# Mutations in a minibinder designed against a Providencia tail fiber assembly protein

Target, a Providencia tail fiber assembly protein or one domain of it: MYGSNKMNQYFFDGTGFISESETFSAEIESDLKGVWVPQSTYDEFTKTEKLGFKVIQNFNGLPEWKELGAAELKEKEVYIANKCKAKLINHADKIIAPLQDALDLGIALESEKLQLSAWKKYRVILNRVDTSTAPDIVWPVYP

Starting binder, 68 residues: LLEEARRLADAAINLKSNPSFEAGLDRMDELLDAVFEAHDSGESPEVVQEMAELMTGFARGFREAVQQ

Modelled complex:
């Protein structure tokens, strides 16, 4: 039985972890820059997530939790807002397309013409939303 | 459906039930897809408006949880 479960089994290179079985060749091992860590360290930094923290490499080459800065938090807020805006626009496009087709073919119902106008207005306003002001965004009223 | 969307909103805003940004983002994506699917089947526009507000609330909740 190959007994090394309590030994250092993972190599942390500052960006990720490589298992002993993936790194185990004499040439690869001699070229690697980083530190060997036990399973418990691997589990802490890959299988538990710590809200508001990221993993960095400390002076000793070991993984360490570092608090997210205000700029990083803002980037995440803007990313969420952009994702929401993109999904809302795509949904509006899907609603508008068949209404526009009916209008183009001259068979649109009066209700469809009204819906088309409302949805186009919504999409115009939506495209103008400035997501850089996240999380303080006012979304347009859904038609 | 509206009450279910509101419960998902509360969960998304409360980051303590979503211990990582990536997990919370996945839940928000699921919520958006579910709400759009419900709308496409004839549900009310109030649900979709609340979804946009949920995305804003999620970012605020994440910030507050981090600053504790």
């Amino acid at each position: 039985m190959y007994g090394s479960n309590k030994m250092n089994q993972y190599f942390f290179d500052g960006t990720g972890f490589i298992s002993e079985s993936e790194t185990f060749s004499a040439e690869i091992e001699s070229d690697l820059k980083g530190v060997w860590v036990p399973q418990s360290t691997y589990d802490e930094f890959t299988k538990t997530e710590k809200l508001g923290f990221k993993v960095i490499q400390n002076f000793n080459g070991l993984p360490e939790w570092k608090e997210l800065g205000a700029a990083e938090l803002k980037e995440k807020e803007v990313y969420i807002a952009n994702k929401c805006k993109a999904k809302l626009i795509n949904h509006a496009d899907k609603i508008i397309a068949p209404l526009q087709d009916a209008l183009d073919l001259g068979i649109a119902l009066e209700s469809e013409k009204l819906q088309l106008s409302a949805w186009k207005k919504y999409r115009v306003i939506l495209n103008r939303v400035d997501t850089s002001t996240a999380p303080d965004i006012v979304w347009p009223v859904y038609p | 459906l509206l009450e279910e969307a509101r419960r998902l909103a509360d969960a998304a805003i409360n980051l303590k039930s979503n211990p990582s940004f990536e997990a919370g983002l996945d839940r928000m994506d699921e919520l958006l897809d579910a709400v759009f699917e419900a709308h496409d089947s004839g549900e009310s526009p109030e649900v979709v408006q609340e979804m946009a507000e949920l995305m804003t609330g999620f970012a605020r909740g994440f910030r507050e949880a981090v600053q504790q």

The site considered here includes a helical stretch of the target, from L73 to I95, that mixes hydrophobic and charged side chains, along with target segments E49–F53 and P135–P143. All structures and outcomes were computed, and binding was never measured.

Each design was made from the running best and compared with it. All mutations were in the binder, and target residues are identified as such. The first running best was the starting binder, which could not be placed reliably on the target.

## The binder's second and third helices

F36D/A52E put acids in place of a phenylalanine in helix 2 and an alanine in helix 3, neither with an assignable target partner. With these mutations, predicted binding appeared diminished. The placement stayed uncertain, so no contact explains the loss.

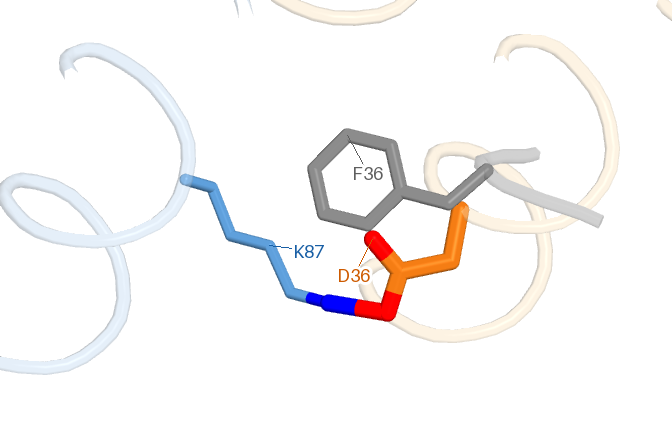
F36D with target K87, the old binder laid onto the new pose; in close-ups the old side chain is gray, the new one orange and target residues blue. Each close-up shows one of several predicted models, with close polar atoms joined by dashes; the text counts only contacts that most of the models share.

F21Y/P45D/F62Y added a hydroxyl to an aromatic ring in each of the two helices and replaced a proline early in helix 3 with an acid. The old residues had no reliable contacts. Predicted affinity fell below the running best. No dependable pose emerged, and the three effects could not be separated.

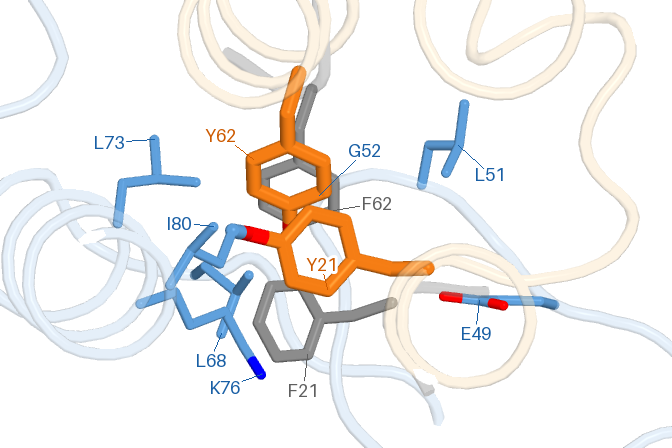
F62Y and F21Y with target L51, L73, K76 and I80.

F21R/L25F exchanged a ring for a positive charge and a leucine for a ring, at helix 2 positions with undefined partners. Computed binding afterward was weaker. The complex was too uncertain to show why.

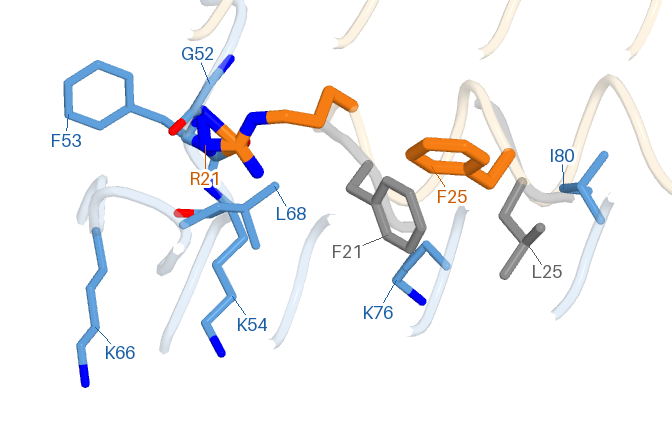
L25F and F21R with target F53, L68, K76 and I80, the old binder laid onto the new pose.

S20A/H39F/E53L replaced three polar residues of unknown contacts, two in helix 2 and one in helix 3, with nonpolar ones. The variant was predicted to bind worse and was dropped. This added hydrophobic surface did not settle the binder on the target.

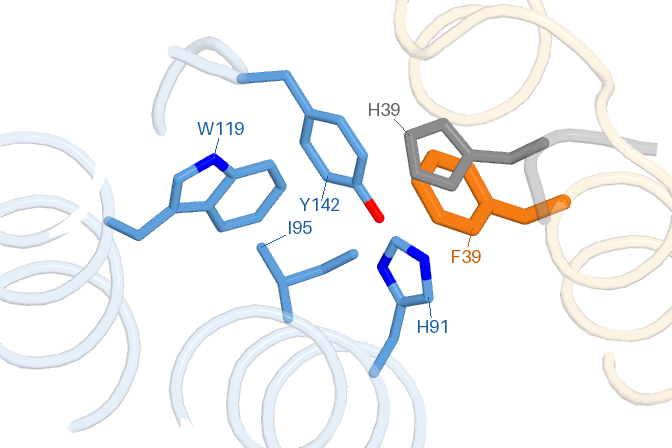
H39F with target H91, I95, W119 and Y142.

F21Y/V66A combined the helix 2 tyrosine with a smaller side chain late in helix 3, again at positions without established partners. The prediction suggested a less potent binder than the running best, with no trustworthy geometry to interpret.

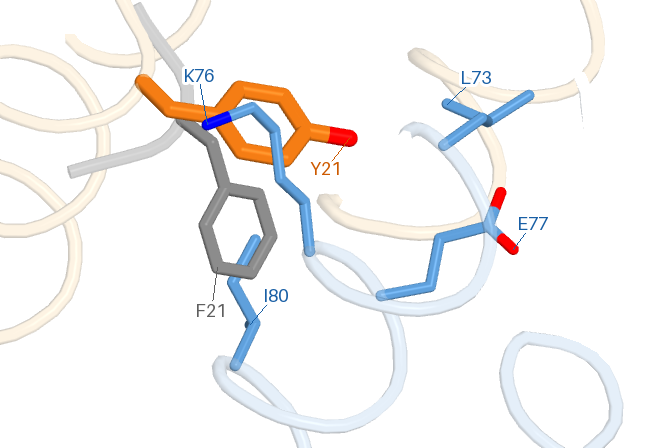
F21Y with target L73, K76, E77 and I80, the old binder laid onto the new pose.

## The middle of helix 2 and positions along helix 3

L25E/Q49I/T56W placed an acid in helix 2 and two hydrophobic residues in helix 3. What the original residues touched was unclear. In the presence of these mutations, modelled binding appeared reduced. The binder's position remained unresolved, as did the cause.

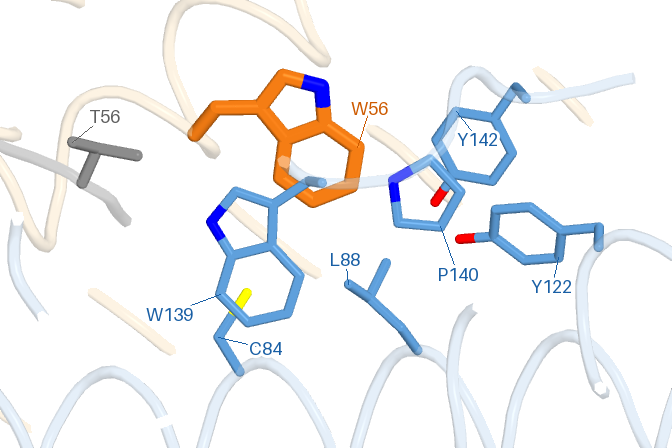
T56W with target C84, L88, W139 and Y142, the old binder laid onto the new pose.

L25F/D33F introduced two rings into helix 2 and removed a negative charge, at positions with no settled contacts. Computed affinity declined against the running best. The extra aromatic surface produced no credible docking arrangement.

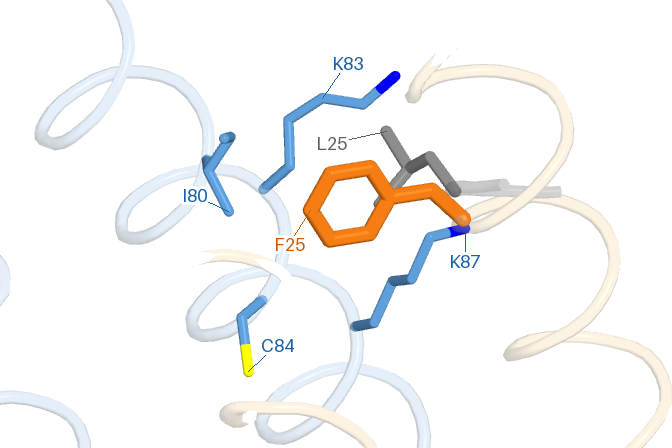
L25F with target I80, K83, C84 and K87, the old binder laid onto the new pose.

L25N/D29E made a helix 2 leucine polar and lengthened the acid one turn along; neither had a defined partner. Binding was predicted to be weaker, again without interpretable contacts. Aromatic, acidic and neutral polar replacements of binder L25 had all accompanied losses, which may indicate a preference for leucine, although none was tested alone.

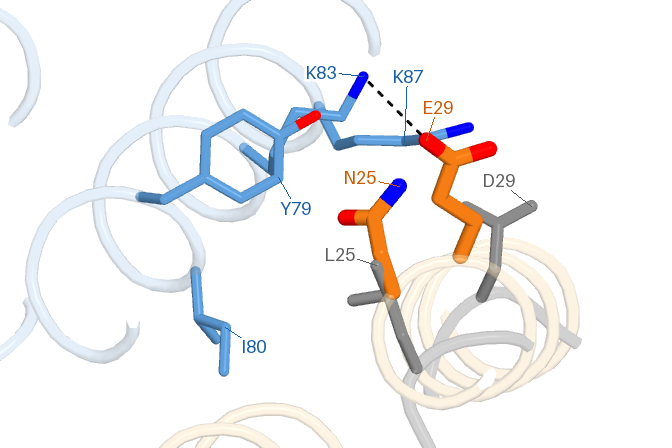
D29E and L25N with target Y79, I80, K83 and K87.

P19E/H39R/R63L put charges near both ends of helix 2 and removed one from helix 3. The old contacts could not be assigned. This variant bound worse in the prediction and was set aside. Its uncertain pose offered no explanation.

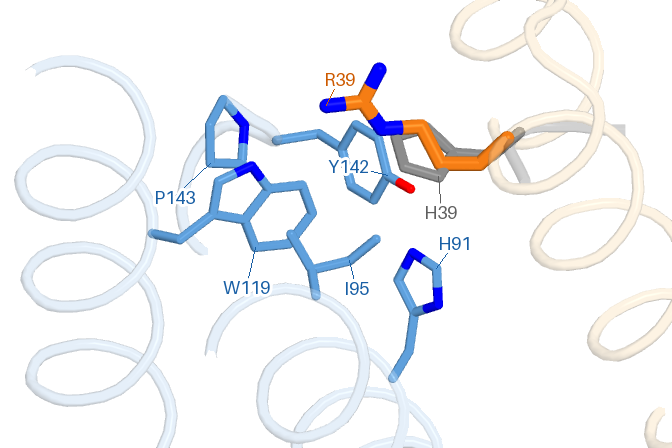
H39R with target H91, I95, W119 and Y142.

F58N/R60K/Q67M changed three helix 3 residues of undetermined contacts: a ring to an amide, one base to another, and an amide to methionine. The computed result pointed to less potent binding. No reliable interface was available to account for it.

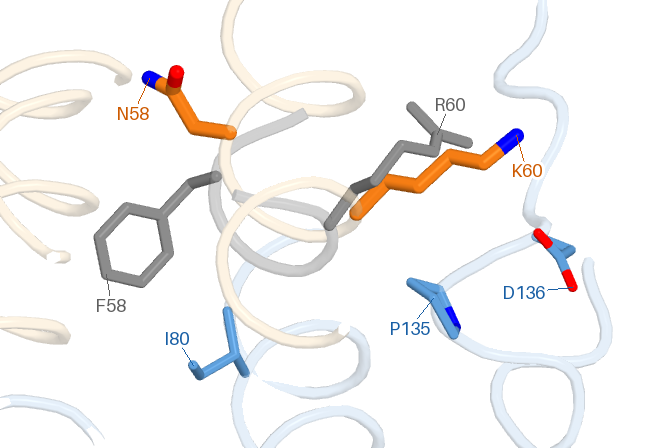
R60K and F58N with target I80, P135 and D136.

L32F/T56L enlarged a hydrophobic residue in helix 2 and replaced a small polar one in helix 3, neither with a known partner. With this pair, predicted binding appeared greatly enhanced, and the design became the running best. The binder now adopted a well-defined pose. Its F32 lay against target C84, K87 and L88, while its L56 rested on target W139. The broad ring plausibly suited a patch formed by cysteine, leucine and the hydrocarbon part of lysine. At position 56, leucine offers more nonpolar surface than threonine and is more favorable in a helix. Either mutation, or both, could have driven the gain.

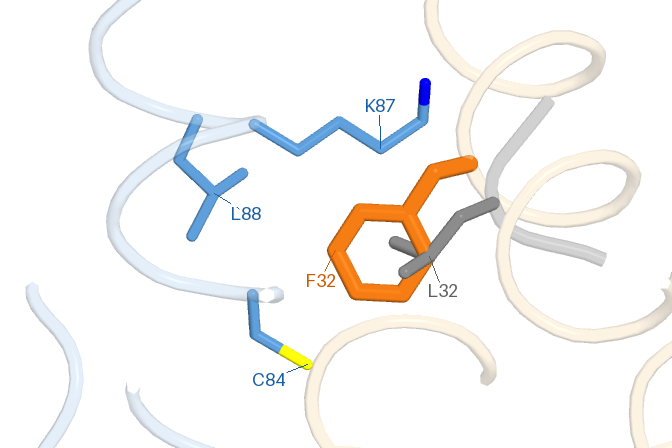
L32F with target C84, K87 and L88.

K16L/F32L/V47I altered the binder's loop and both helices. Binder K16 had grazed target L51, F32 had covered target C84, K87 and L88, and V47 had made no persistent contact. Predicted affinity dropped relative to the running best. Binder L32 kept only target K87, although L16 reached target I80, N18 met target K50 and L51, and P19 met target W65. The reduced coverage at position 32 supports a role for the ring, but the other mutations may also have contributed.

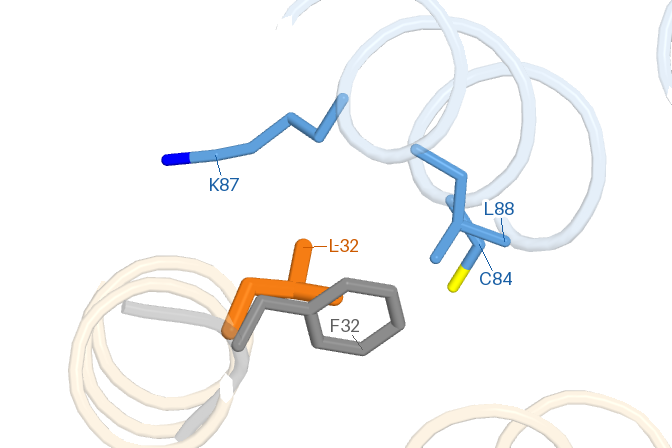
F32L with target C84, K87 and L88.

## The target helix and the L51 loop

P19S/F36L/F62Y removed the proline at the start of helix 2, trimmed a ring farther along it and added a hydroxyl in helix 3. Binder P19 had lacked a steady partner, F36 had touched target K87, L88 and H91, and F62 had touched target K76, E77 and I80. Modelled binding was stronger, and all three mutations were carried forward.

Binder S19 hydrogen-bonded to target E49, L36 retained target K87 and H91, and Y62 sat against target L51, L73 and K76. In the binder's loop, K16 and N18 gained hydrogen bonds to the backbone of target L51 and G52, respectively, and S17 met target E49. Some packing against target Y79, K83 and Y142 was lost. Replacing proline, which is rigid and lacks a backbone NH, may have helped the two loops pair. F62Y had earlier been part of a weaker design, so its own contribution is unclear.

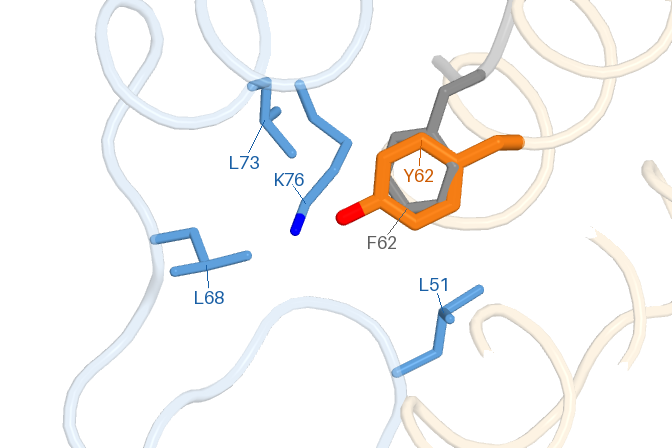
F62Y with target L51, L68, L73 and K76, the old binder laid onto the new pose.

F21Y/A59V/R63I changed residues facing the target helix. Binder F21 had contacted target K76 and I80, A59 had sat against target I80, and R63 had formed a salt bridge with target E77 while lying near the like-charged target K74. The variant was predicted to bind far worse and was discarded. It no longer had a dependable pose. Isoleucine cannot preserve the salt bridge, and valine may have crowded target I80. F21Y had also appeared in two weaker designs, so no single cause can be assigned.

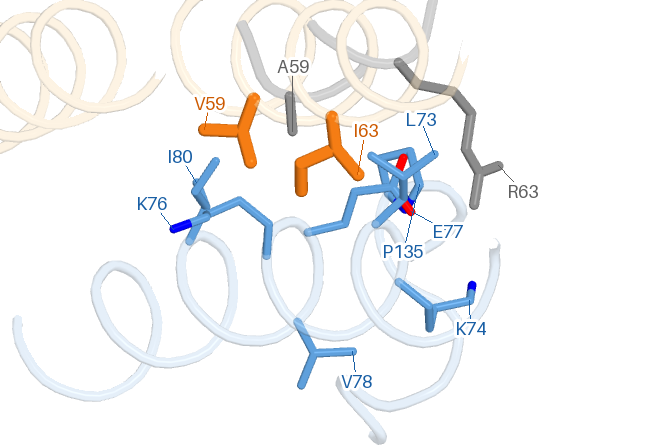
R63I and A59V with target K74, E77 and I80, the variant laid onto the earlier design's pose.

## The target's W139 and E49 loops

A52W/E53M introduced bulky nonpolar residues into helix 3. Binder A52 had packed against target W139 and made a backbone hydrogen bond to it, while binder E53 had only brushed it. The prediction indicated a much less potent binder than the running best. Binder W52 contacted target L88 and Y142, M53 found no steady partner, and the pose shifted. Packing appeared at target E49, Y79 and K83, but the binder's loop lost hydrogen bonds to target K50, L51 and G52. Tryptophan was probably too large for the alanine's place, displacing the binder enough to disturb distant contacts.

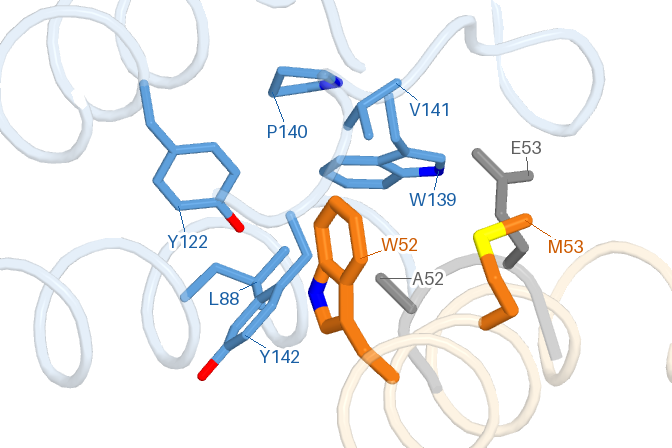
A52W and E53M with target L88, W139 and Y142.

V48P/L56Q put a proline and a polar amide into helix 3. Binder V48 had touched target Y142, and L56 had touched target I137 and W139. Predicted binding appeared essentially unaffected, and the running best was unchanged. Binder P48 still met target Y142, while Q56 lay against target A81. Binder V47 and A52 gained contacts with target Y142 and C84, respectively, and the loop lost contacts with target K50 and L51. These gains and losses may have balanced, and leucine at 56 did not seem essential in this combination.

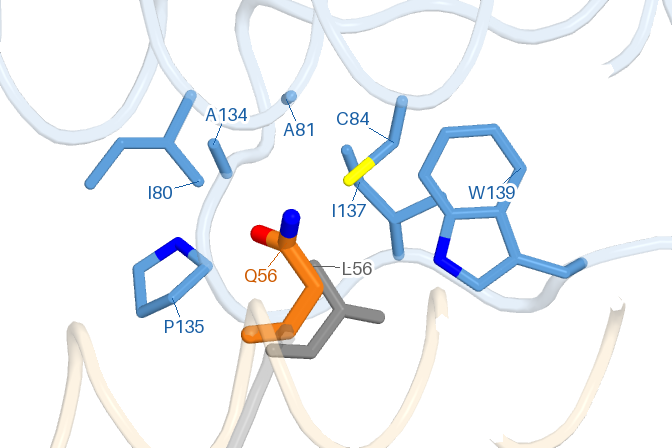
L56Q with target A81, I137 and W139.

N18D/S20E/L56M added two acids where the loop joins helix 2 and a flexible hydrophobic residue in helix 3. Binder N18 had hydrogen-bonded to the backbone of target K50, G52 and F53, S20 had lacked a stable contact, and L56 had rested on target I137 and W139. Computed affinity improved over the running best, and the mutations were kept.

Binder D18 maintained hydrogen bonds to the same three residues and packed against target L51. Binder M56 spanned target I80, A81, P135 and W139, and binder R60 gained a salt bridge with target D136. Aspartate accepts hydrogen bonds well from backbone NH groups, and unbranched methionine may fit better between the target's helix and loop, although neither effect was isolated. The gain came despite binder E20 lying near the like-charged target E49, and despite lost contacts from binder K16, S19 and Q49.

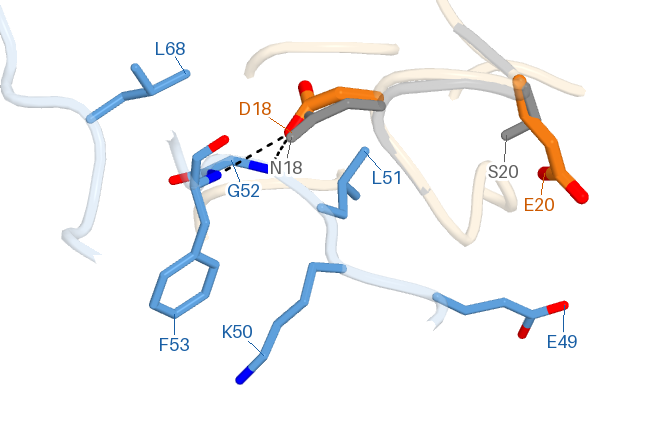
N18D and S20E with target E49, K50, L51, G52 and F53.

## The assembled interface

The best design overall, N18D/P19S/S20E/L32F/F36L/T56M/F62Y, was predicted to bind far better than the start and had a confidently modelled interface.

Final sequence: LLEEARRLADAAINLKSDSEFEAGLDRMDELFDAVLEAHDSGESPEVVQEMAELMMGFARGYREAVQQ

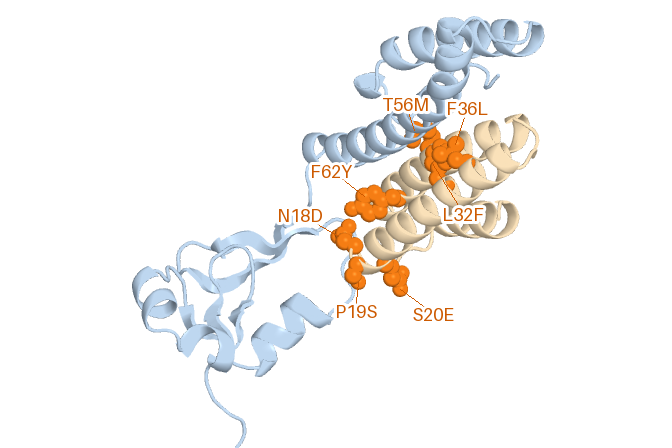
The whole final complex, with the target pale blue, the binder pale orange and side chains that differ from the start as orange spheres.

The predictions favor a binder that covers the target helix with nonpolar side chains: an aromatic ring at 32 over target C84, K87 and L88, with binder F21, L25 and M55 around target I80. A flexible hydrophobic residue at 56 can link that helix to target W139, although glutamine was tolerated alongside V48P. At one end, binder Y62 and V66 cover target L51 and L73. At the other, binder L36 and H39 meet target H91, and binder P45 and V48 meet target Y142.

Around this core, the favored design pairs complementary charges: binder D29 and D33 with target K83 and K87, and binder R60 and R63 with target D136 and E77. It also has a short hydrogen-bonding residue at 18 against the backbone of the target's K50–F53 segment.

The predictions argue against bulk at 52, a return to leucine at 32, nonpolar replacements for binder R63, and the substitutions tried at binder F21, L25 and H39. Because every design combined mutations, these preferences for individual positions remain inferences.